# Mutating a minibinder against a pentapeptide repeat protein

The target is a pentapeptide repeat protein from Acaryochloris, or possibly one domain of it.

Target sequence: MKEVFISIPNISKGLLMMTNNKEVSPISGTNNLLSILLRGSETWNDWRIKNPTVPINLFKANLSNALLRGANFASADFRKAKLFRADLRATCLYRADLRGANLRGANLFGANLSGANLSGANLSNAMLYCANLGGANLRGTILDSANLMRANFSHGDLRNAILRNAKLQGTHFDGTRMLRTDLDEINLSKTQIDGVHLMDIDLNNSAMENAAITGFLIS

Starting binder sequence: SEEERRIKRETVRQFRAIGRVARERGERVDLAGFVRRFLLANSGGSPSLSEEDAELLAFADSDEPVDPDDLEEVRSLDPGVLQEAIDMLKPR

The two are predicted to dock like this:
Amino acid sequence: MKEVFISIPNISKGLLMMTNNKEVSPISGTNNLLSILLRGSETWNDWRIKNPTVPINLFKANLSNALLRGANFASADFRKAKLFRADLRATCLYRADLRGANLRGANLFGANLSGANLSGANLSNAMLYCANLGGANLRGTILDSANLMRANFSHGDLRNAILRNAKLQGTHFDGTRMLRTDLDEINLSKTQIDGVHLMDIDLNNSAMENAAITGFLIS
Amino acid sequence: SEEERRIKRETVRQFRAIGRVARERGERVDLAGFVRRFLLANSGGSPSLSEEDAELLAFADSDEPVDPDDLEEVRSLDPGVLQEAIDMLKPR
């Protein structure tokens, strides 16, 4: 499938006027997108409203430490993007492709990652408090020491995910697949686990005392 | 779905509890501003809030008492986690 790279008419003109006296053809999508993002999330969101059919290609983009609070990245291609310590609070990452992305230490408080593909992404030490990961593909995702309190994983796929030392109080796992999910040294108090597939899970050092189980499936 | 609406409302209740604790500690927050961004993020990319989400925003901004169970949960957070949660609600 051929994707039309993003063309940003006003930013492209500004970029051409800002470069070292060389006339430059409109830059392929990623650099133009970064120019808009540098102007802030409200400018980005307004641009997206005006350009709703333009695909968002941020493949391998370096957004480490970026201030992206509230940005609309629905359906964006973030494969292998560098998002180390990015501020992604209350961002929309609905159905975004984050495969192999580096999200270590990123702040995703209240972010919407529902339906996102996070397979193989690294979310170690990420802040995901109250994040929505409903229906997300989290296969092989690294969530070591992530704060997942009150996160929603309902109907997600956590097979082979690593959640060592993750904080899971109040987390929703309704209908979540959890085969070979590493849960070592987690606290499951007050976790809701309705409909979870719990095959091959290592629960050593886990606290199950307040977990609610109403649809447990035995494999 | 009804499950998604329930979780969204629970999440807004949690933000209200964090905001209440922040105010008790004398820290300024912009709860309504953050909740608005949260609801827009959870609208599937829509540029505006649905009527349901507008009602949730009004609830977040209301004078209704914060549920004591929600307050207890927030007050039981490790101090560093609580401070991070409060900081998330602060104005830009």

Every structure and binding outcome here is a computed prediction; none has been measured in an experiment.

## Step 1: Phe15→Leu

The starting design is the first incumbent, the best design so far. Its Phe15, in helix 1, rests against target Phe109 and Cys130. After Phe15→Leu, the binder is predicted to hold the target far more loosely than the incumbent does, so Phe15 stays.

The variant cannot be placed on the target with confidence, leaving no contacts to interpret. Leucine is hydrophobic too, which suggests that this site also needs the size or flat shape of the ring.

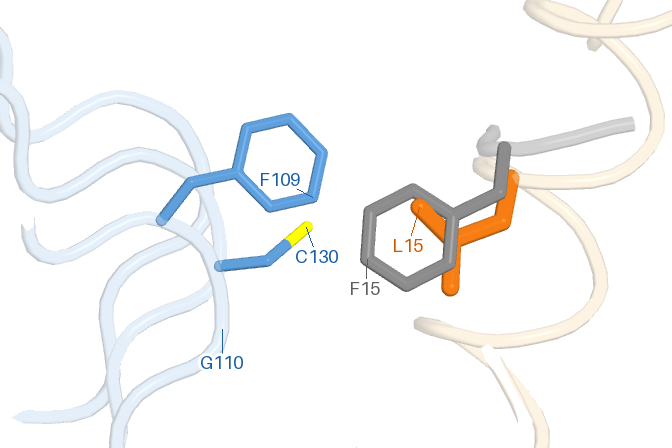
Phe15→Leu, with the old side chain in gray, the new one in orange, and target Phe109, Gly110 and Cys130 in blue. The close-ups each come from a single predicted structure, whose polar contacts are dashed; the description keeps to bonds found in a majority of the models.

## Step 2: Met88→Pro

Met88, in binder helix 5, lies against target Arg89, Asn107 and Phe109. The Met88→Pro variant has lower predicted affinity than the incumbent and is set aside.

Proline still touches target Arg89 and Phe109 but does not reach Asn107. The cost may lie mainly in the backbone, since proline lacks the amide hydrogen used in helical hydrogen bonds and tends to distort a helix.

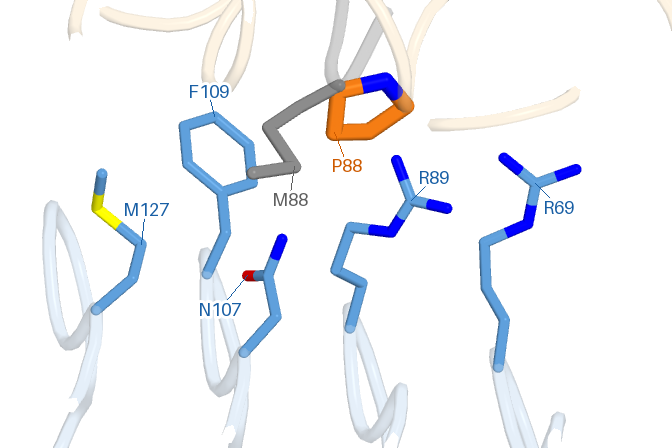
Met88→Pro beside target Arg69, Arg89, Asn107, Phe109 and Met127.

## Step 3: Ala54→Glu

Ala54, in binder helix 3, makes no lasting contact with the target. Here is what Ala54→Glu does: it leaves predicted affinity about unchanged, and the incumbent stands.

Glutamate finds no regular partner on the target either. The position is probably too far from the interface for the added charge to matter.

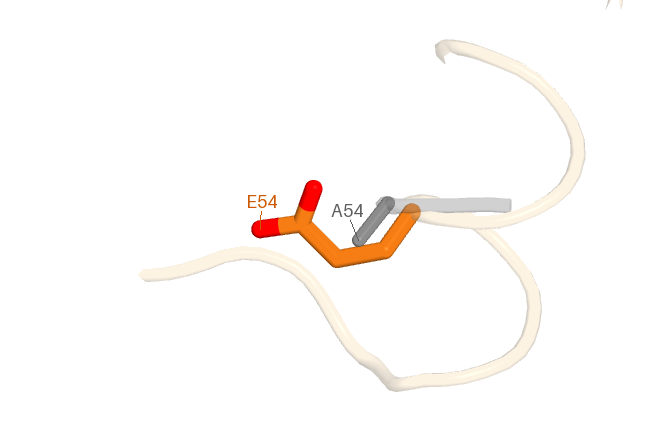
Ala54→Glu, with no target residue near enough to be drawn.

## Step 4: Phe15→Gly

This mutation removes the binder side chain that meets target Phe109 and Cys130. The Phe15→Gly variant shows greatly reduced predicted binding and is dropped.

No reliable bound arrangement emerges. Glycine offers nothing in place of the ring and also makes helices more flexible, so both the packing and helix 1 itself may suffer.

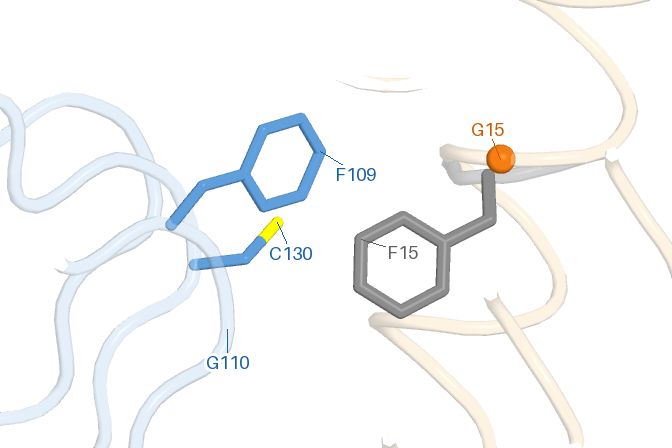
Phe15→Gly beside target Phe109, Gly110 and Cys130.

## Step 5: Asn42→Leu

Asn42, in binder helix 2, sits against target Asn112 and hydrogen-bonds to target Asn132. After Asn42→Leu, the computed affinity is about the same, and the incumbent keeps asparagine.

Leucine touches both target asparagines, but its side chain cannot form a hydrogen bond. The extra packing may roughly repay the lost polar contact.

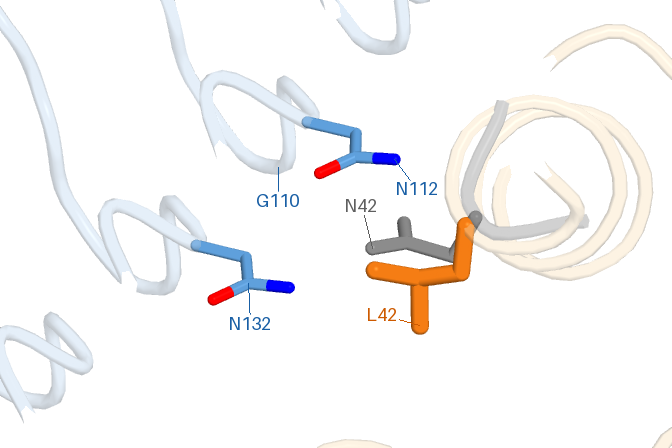
Asn42→Leu near target Gly110, Asn112 and Asn132.

## Step 6: Met88→Ala

Met88→Ala trims to a methyl group the binder side chain that spans target Arg89, Asn107 and Phe109. Relative to the incumbent, predicted binding improves, and this variant takes its place.

Of those partners, alanine packs against only Phe109. A small, helix-favoring residue may let helix 5 settle against the target without having to immobilize a long, flexible side chain. Proline also gives up the contact with target Asn107, so its poorer result plausibly reflects its effect on the backbone.

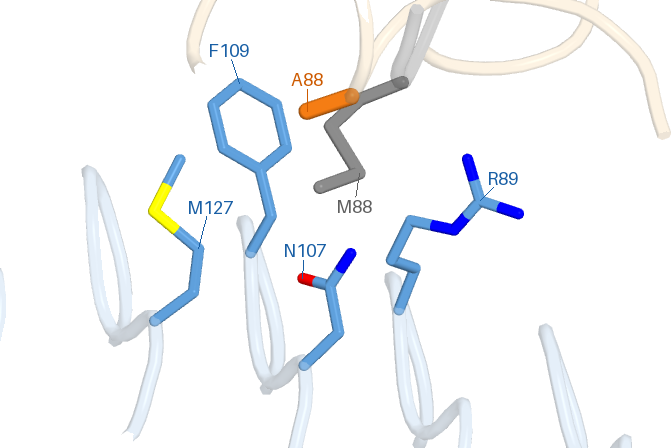
Met88→Ala beside target Arg89, Asn107, Phe109 and Met127.

## Step 7: Leu89→Ala

Leu89, in binder helix 5, only grazes target Phe109. After Leu89→Ala, the binder is expected to hold the target more loosely than the incumbent does, so leucine stays.

Alanine has no persistent target contact, although the backbone of binder Ala88 gains a hydrogen bond to target Arg69. These changes do not readily explain the loss. Leucine may help support the binder's own fold near the interface.

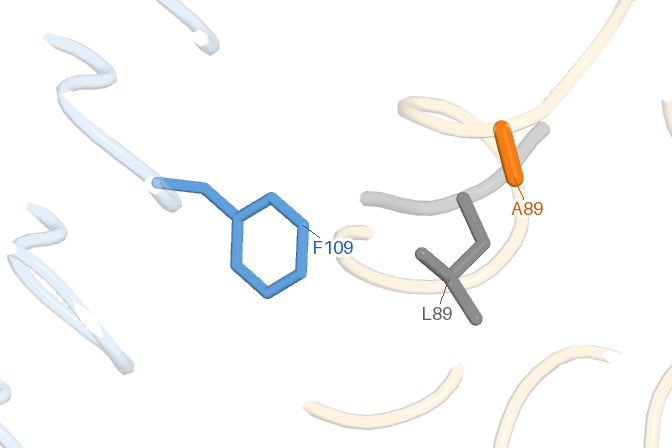
Leu89→Ala next to target Phe109.

## Step 8: Glu84→Trp

Glu84, also in binder helix 5, makes only glancing contact with target Met127. The Glu84→Trp variant has predicted affinity similar to the incumbent's and is not carried forward.

Tryptophan lies against target Asn107 and Met127. The ring may remain too exposed to contribute much, a reminder that added contact need not improve a design.

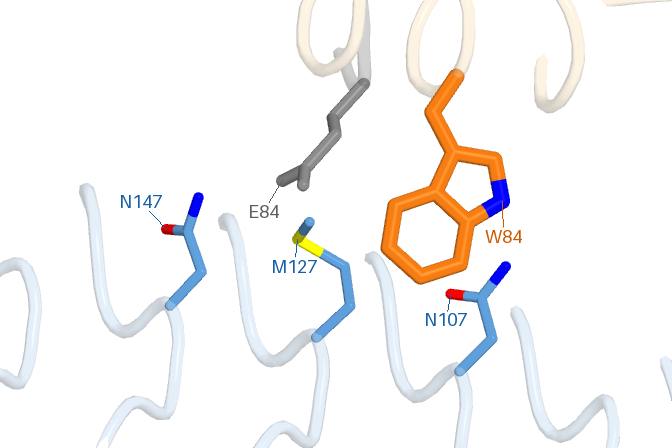
Glu84→Trp near target Asn107, Met127 and Asn147.

## Step 9: Val81→Asp

Val81, in binder helix 5, just brushes target Asn147. Here is what Val81→Asp does to this binder: it raises predicted affinity. The new incumbent carries both Asp81 and Ala88.

Aspartate hydrogen-bonds to target Asn147 and rests against target Lys167, forming a salt bridge with it. Binder Asp87 also gains a backbone hydrogen bond to target Arg89. The benefit probably comes from engaging a patch that valine hardly reaches, though this step cannot separate charge from packing.

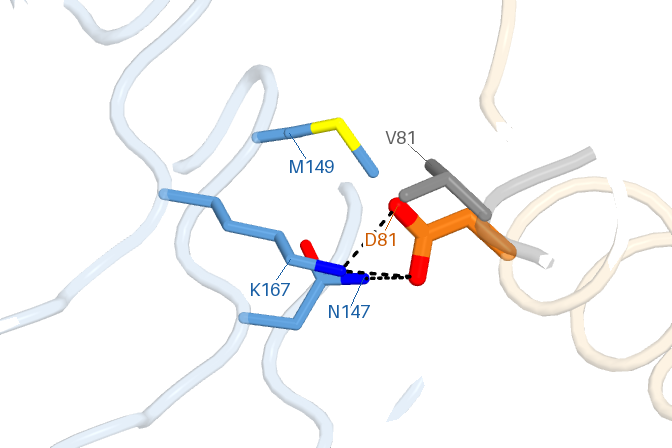
Val81→Asp beside target Asn147, Met149 and Lys167.

## Step 10: Phe34→Leu

Phe34, in binder helix 2, presses against target Ala90 and Phe109. The Phe34→Leu variant shows reduced predicted binding, and the incumbent stands.

Leucine keeps target Phe109 but trades Ala90 for Arg69. Elsewhere, binder Gln14 and Leu77 both lose their packing against target Tyr129, and Gln14 loses a hydrogen bond to target Arg150. Losses so widely spread suggest that the ring helps set how the whole binder sits.

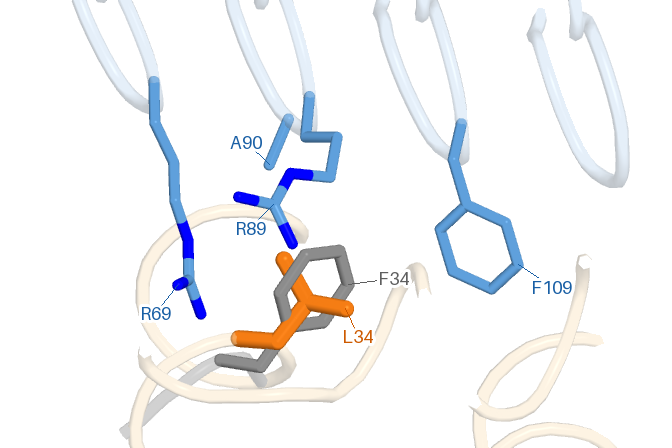
Phe34→Leu among target Arg69, Arg89, Ala90 and Phe109.

## Step 11: Phe38→Leu

Phe38, one turn farther along binder helix 2, covers target Gly110. After Phe38→Leu, the modelled affinity is lower, so Phe38 is retained.

Leucine contacts target Ala90 instead. Binder Ala41 loses both its contact with target Cys92 and its backbone hydrogen bond to target Asn112, while binder Asn42 picks up Cys92. Glycine leaves the target backbone exposed, and a flat ring probably fits that surface better than a branched side chain does.

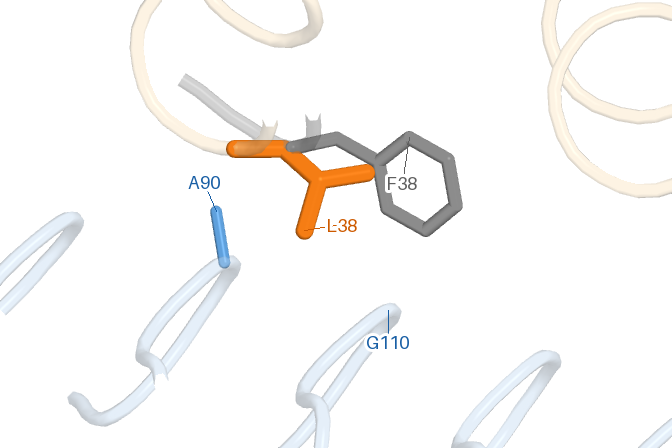
Phe38→Leu next to target Ala90 and Gly110.

## Step 12: Phe15→Glu

Phe15→Glu puts a carboxylate where the binder's ring meets target Phe109 and Cys130. Relative to the incumbent, predicted binding deteriorates sharply, and the mutation is dropped.

Once again the binder has no trustworthy placement on the target. Burying a charge against nonpolar groups is costly, but uncharged leucine and glycine also fare very badly here, so the missing ring is the likeliest common cause.

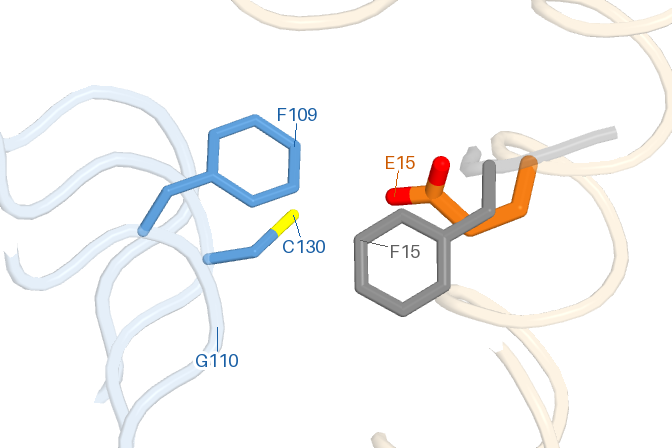
Phe15→Glu beside target Phe109, Gly110 and Cys130.

## Step 13: Phe34→Tyr

This mutation adds a hydroxyl to the binder ring that lies on target Ala90 and Phe109. After Phe34→Tyr, the binder is predicted to hold the target far more loosely than the incumbent does, so Phe34 stays.

Tyrosine keeps both contacts and adds a hydrogen bond to the backbone of target Phe109. Binder Ala88 also switches its backbone hydrogen bond from target Arg89 to Arg69. The contacts alone do not explain so large a loss. The hydroxyl may crowd a snug site, or cost more to strip of water than its new bond returns.

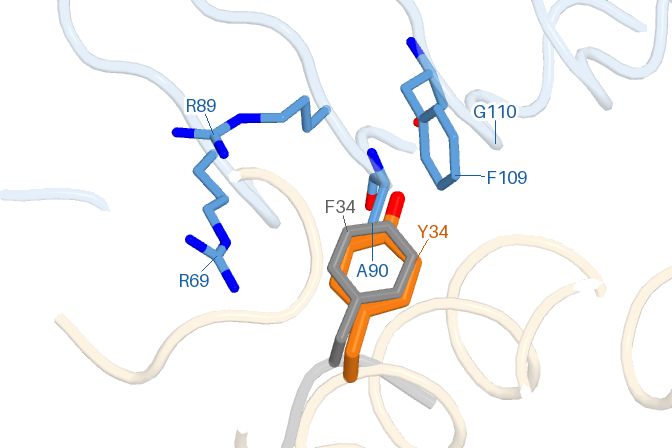
Phe34→Tyr among target Arg69, Arg89, Ala90, Phe109 and Gly110.

## Step 14: Asn42→Gln

In the current incumbent, binder Asn42 touches target Asn112 but lacks its earlier hydrogen bond to target Asn132. The Asn42→Gln variant has higher predicted affinity and becomes the incumbent, adding Gln42 to Asp81 and Ala88.

Glutamine keeps the contact with target Asn112 and hydrogen-bonds to Asn132. Its extra methylene probably brings the amide within easier reach of that partner. Leucine, which reaches both residues in step 5 but has no amide, brings no such gain.

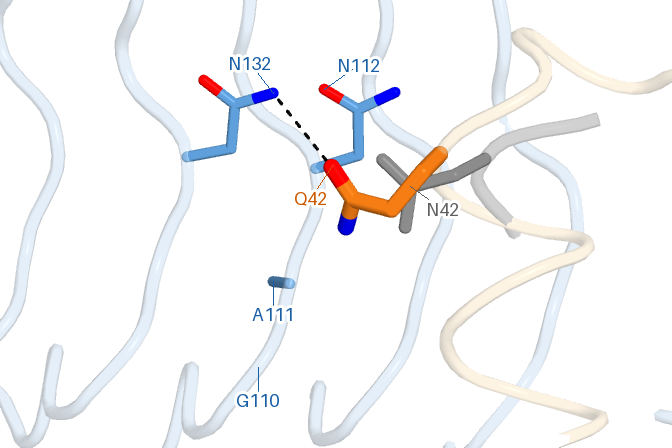
Asn42→Gln near target Gly110, Ala111, Asn112 and Asn132.

## Step 15: Asp81→Ile

Binder Asp81 has a hydrogen bond to target Asn147 and a salt bridge to target Lys167. As for Asp81→Ile, it keeps predicted affinity about unchanged, and aspartate remains in the incumbent.

Isoleucine gives up both polar interactions and instead nestles against target Tyr129 and Lys167, so a negative charge appears dispensable. Aspartate and isoleucine both reach that lysine, which valine does not, suggesting that either polar or nonpolar contact with this patch can serve.

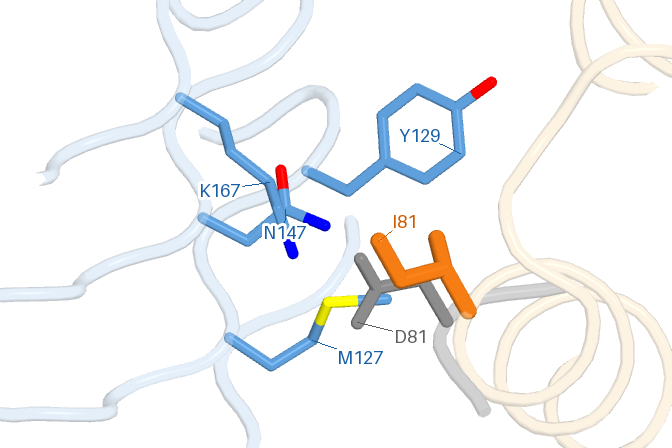
Asp81→Ile beside target Met127, Tyr129, Asn147 and Lys167.

## Step 16: Glu3→Arg

Glu3, in binder helix 1, hydrogen-bonds to target Ser154 and His155 and lies near the similarly charged target Asp174. The Glu3→Arg variant shows essentially unchanged predicted binding and is not adopted.

Arginine contacts target Asp174 and forms a salt bridge with it, but the hydrogen bonds are lost. The changes may cancel, or this end of the helix may be too exposed for either arrangement to matter much.

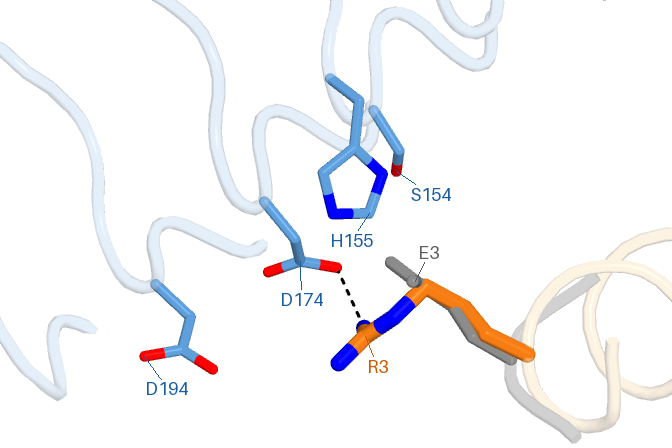
Glu3→Arg near target Ser154, His155, Asp174 and Asp194.

## Step 17: Phe38→Ile

This mutation swaps the binder ring over target Gly110 for a side chain that branches close to the backbone. After Phe38→Ile, the computed affinity is far lower, and the incumbent stands.

Isoleucine touches both target Ala90 and Gly110, so lost contact does not explain the drop. As with leucine, the missing flat face is a likely cause, and isoleucine's branching may also fit less comfortably in helix 2.

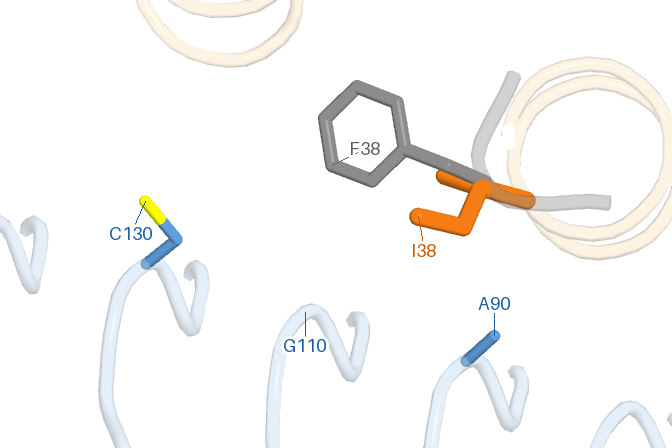
Phe38→Ile beside target Ala90, Gly110 and Cys130.

## The resulting design: Asn42→Gln/Val81→Asp/Met88→Ala

The best design in the series is the incumbent from step 14. It is predicted to bind far better than the starting design, and its interface is modelled with confidence.

Final binder sequence: SEEERRIKRETVRQFRAIGRVARERGERVDLAGFVRRFLLAQSGGSPSLSEEDAELLAFADSDEPVDPDDLEEVRSLDPGDLQEAIDALKPR

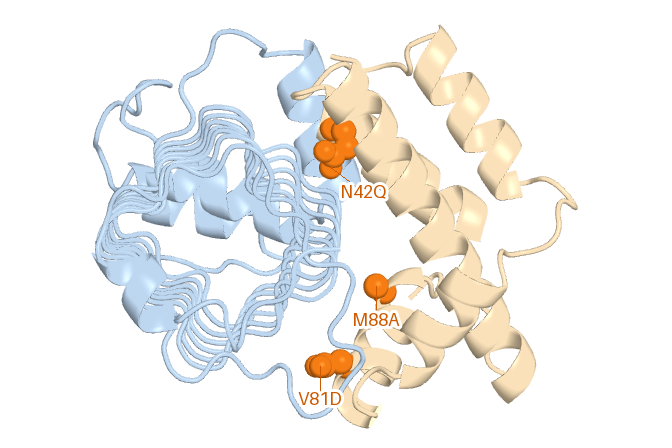
The whole final complex, with the target in pale blue, the binder in pale orange, and the side chains from Asn42→Gln/Val81→Asp/Met88→Ala as orange spheres.

## What this target wants from a binder

The predictions favor phenylalanine at binder positions 15, 34 and 38, covering the largely nonpolar surface of target Ala90, Phe109, Gly110 and Cys130. Shape appears to matter as well as hydrophobicity. Every replacement tried at these positions lowers predicted affinity, including leucine at each one and even tyrosine at 34.

Around that core, they favor glutamine at binder position 42, whose amide reaches target Asn132, and a small, helix-friendly alanine at 88 against target Phe109. Binder position 81 seems to need a side chain that engages the patch around target Lys167, with aspartate and isoleucine serving about equally. Binder Leu89 is worth keeping despite its slight contact. The final model also places binder Gln14 and Leu77 on target Tyr129 and pairs binder Glu73 with target Arg150, but no step tests those positions.

The changes to avoid, by these predictions, are replacing any of the core rings, putting proline at binder position 88 and trimming Leu89 to alanine. Added bulk at binder position 84 and the charge changes at 3 and 54 are tolerated but bring no predicted gain.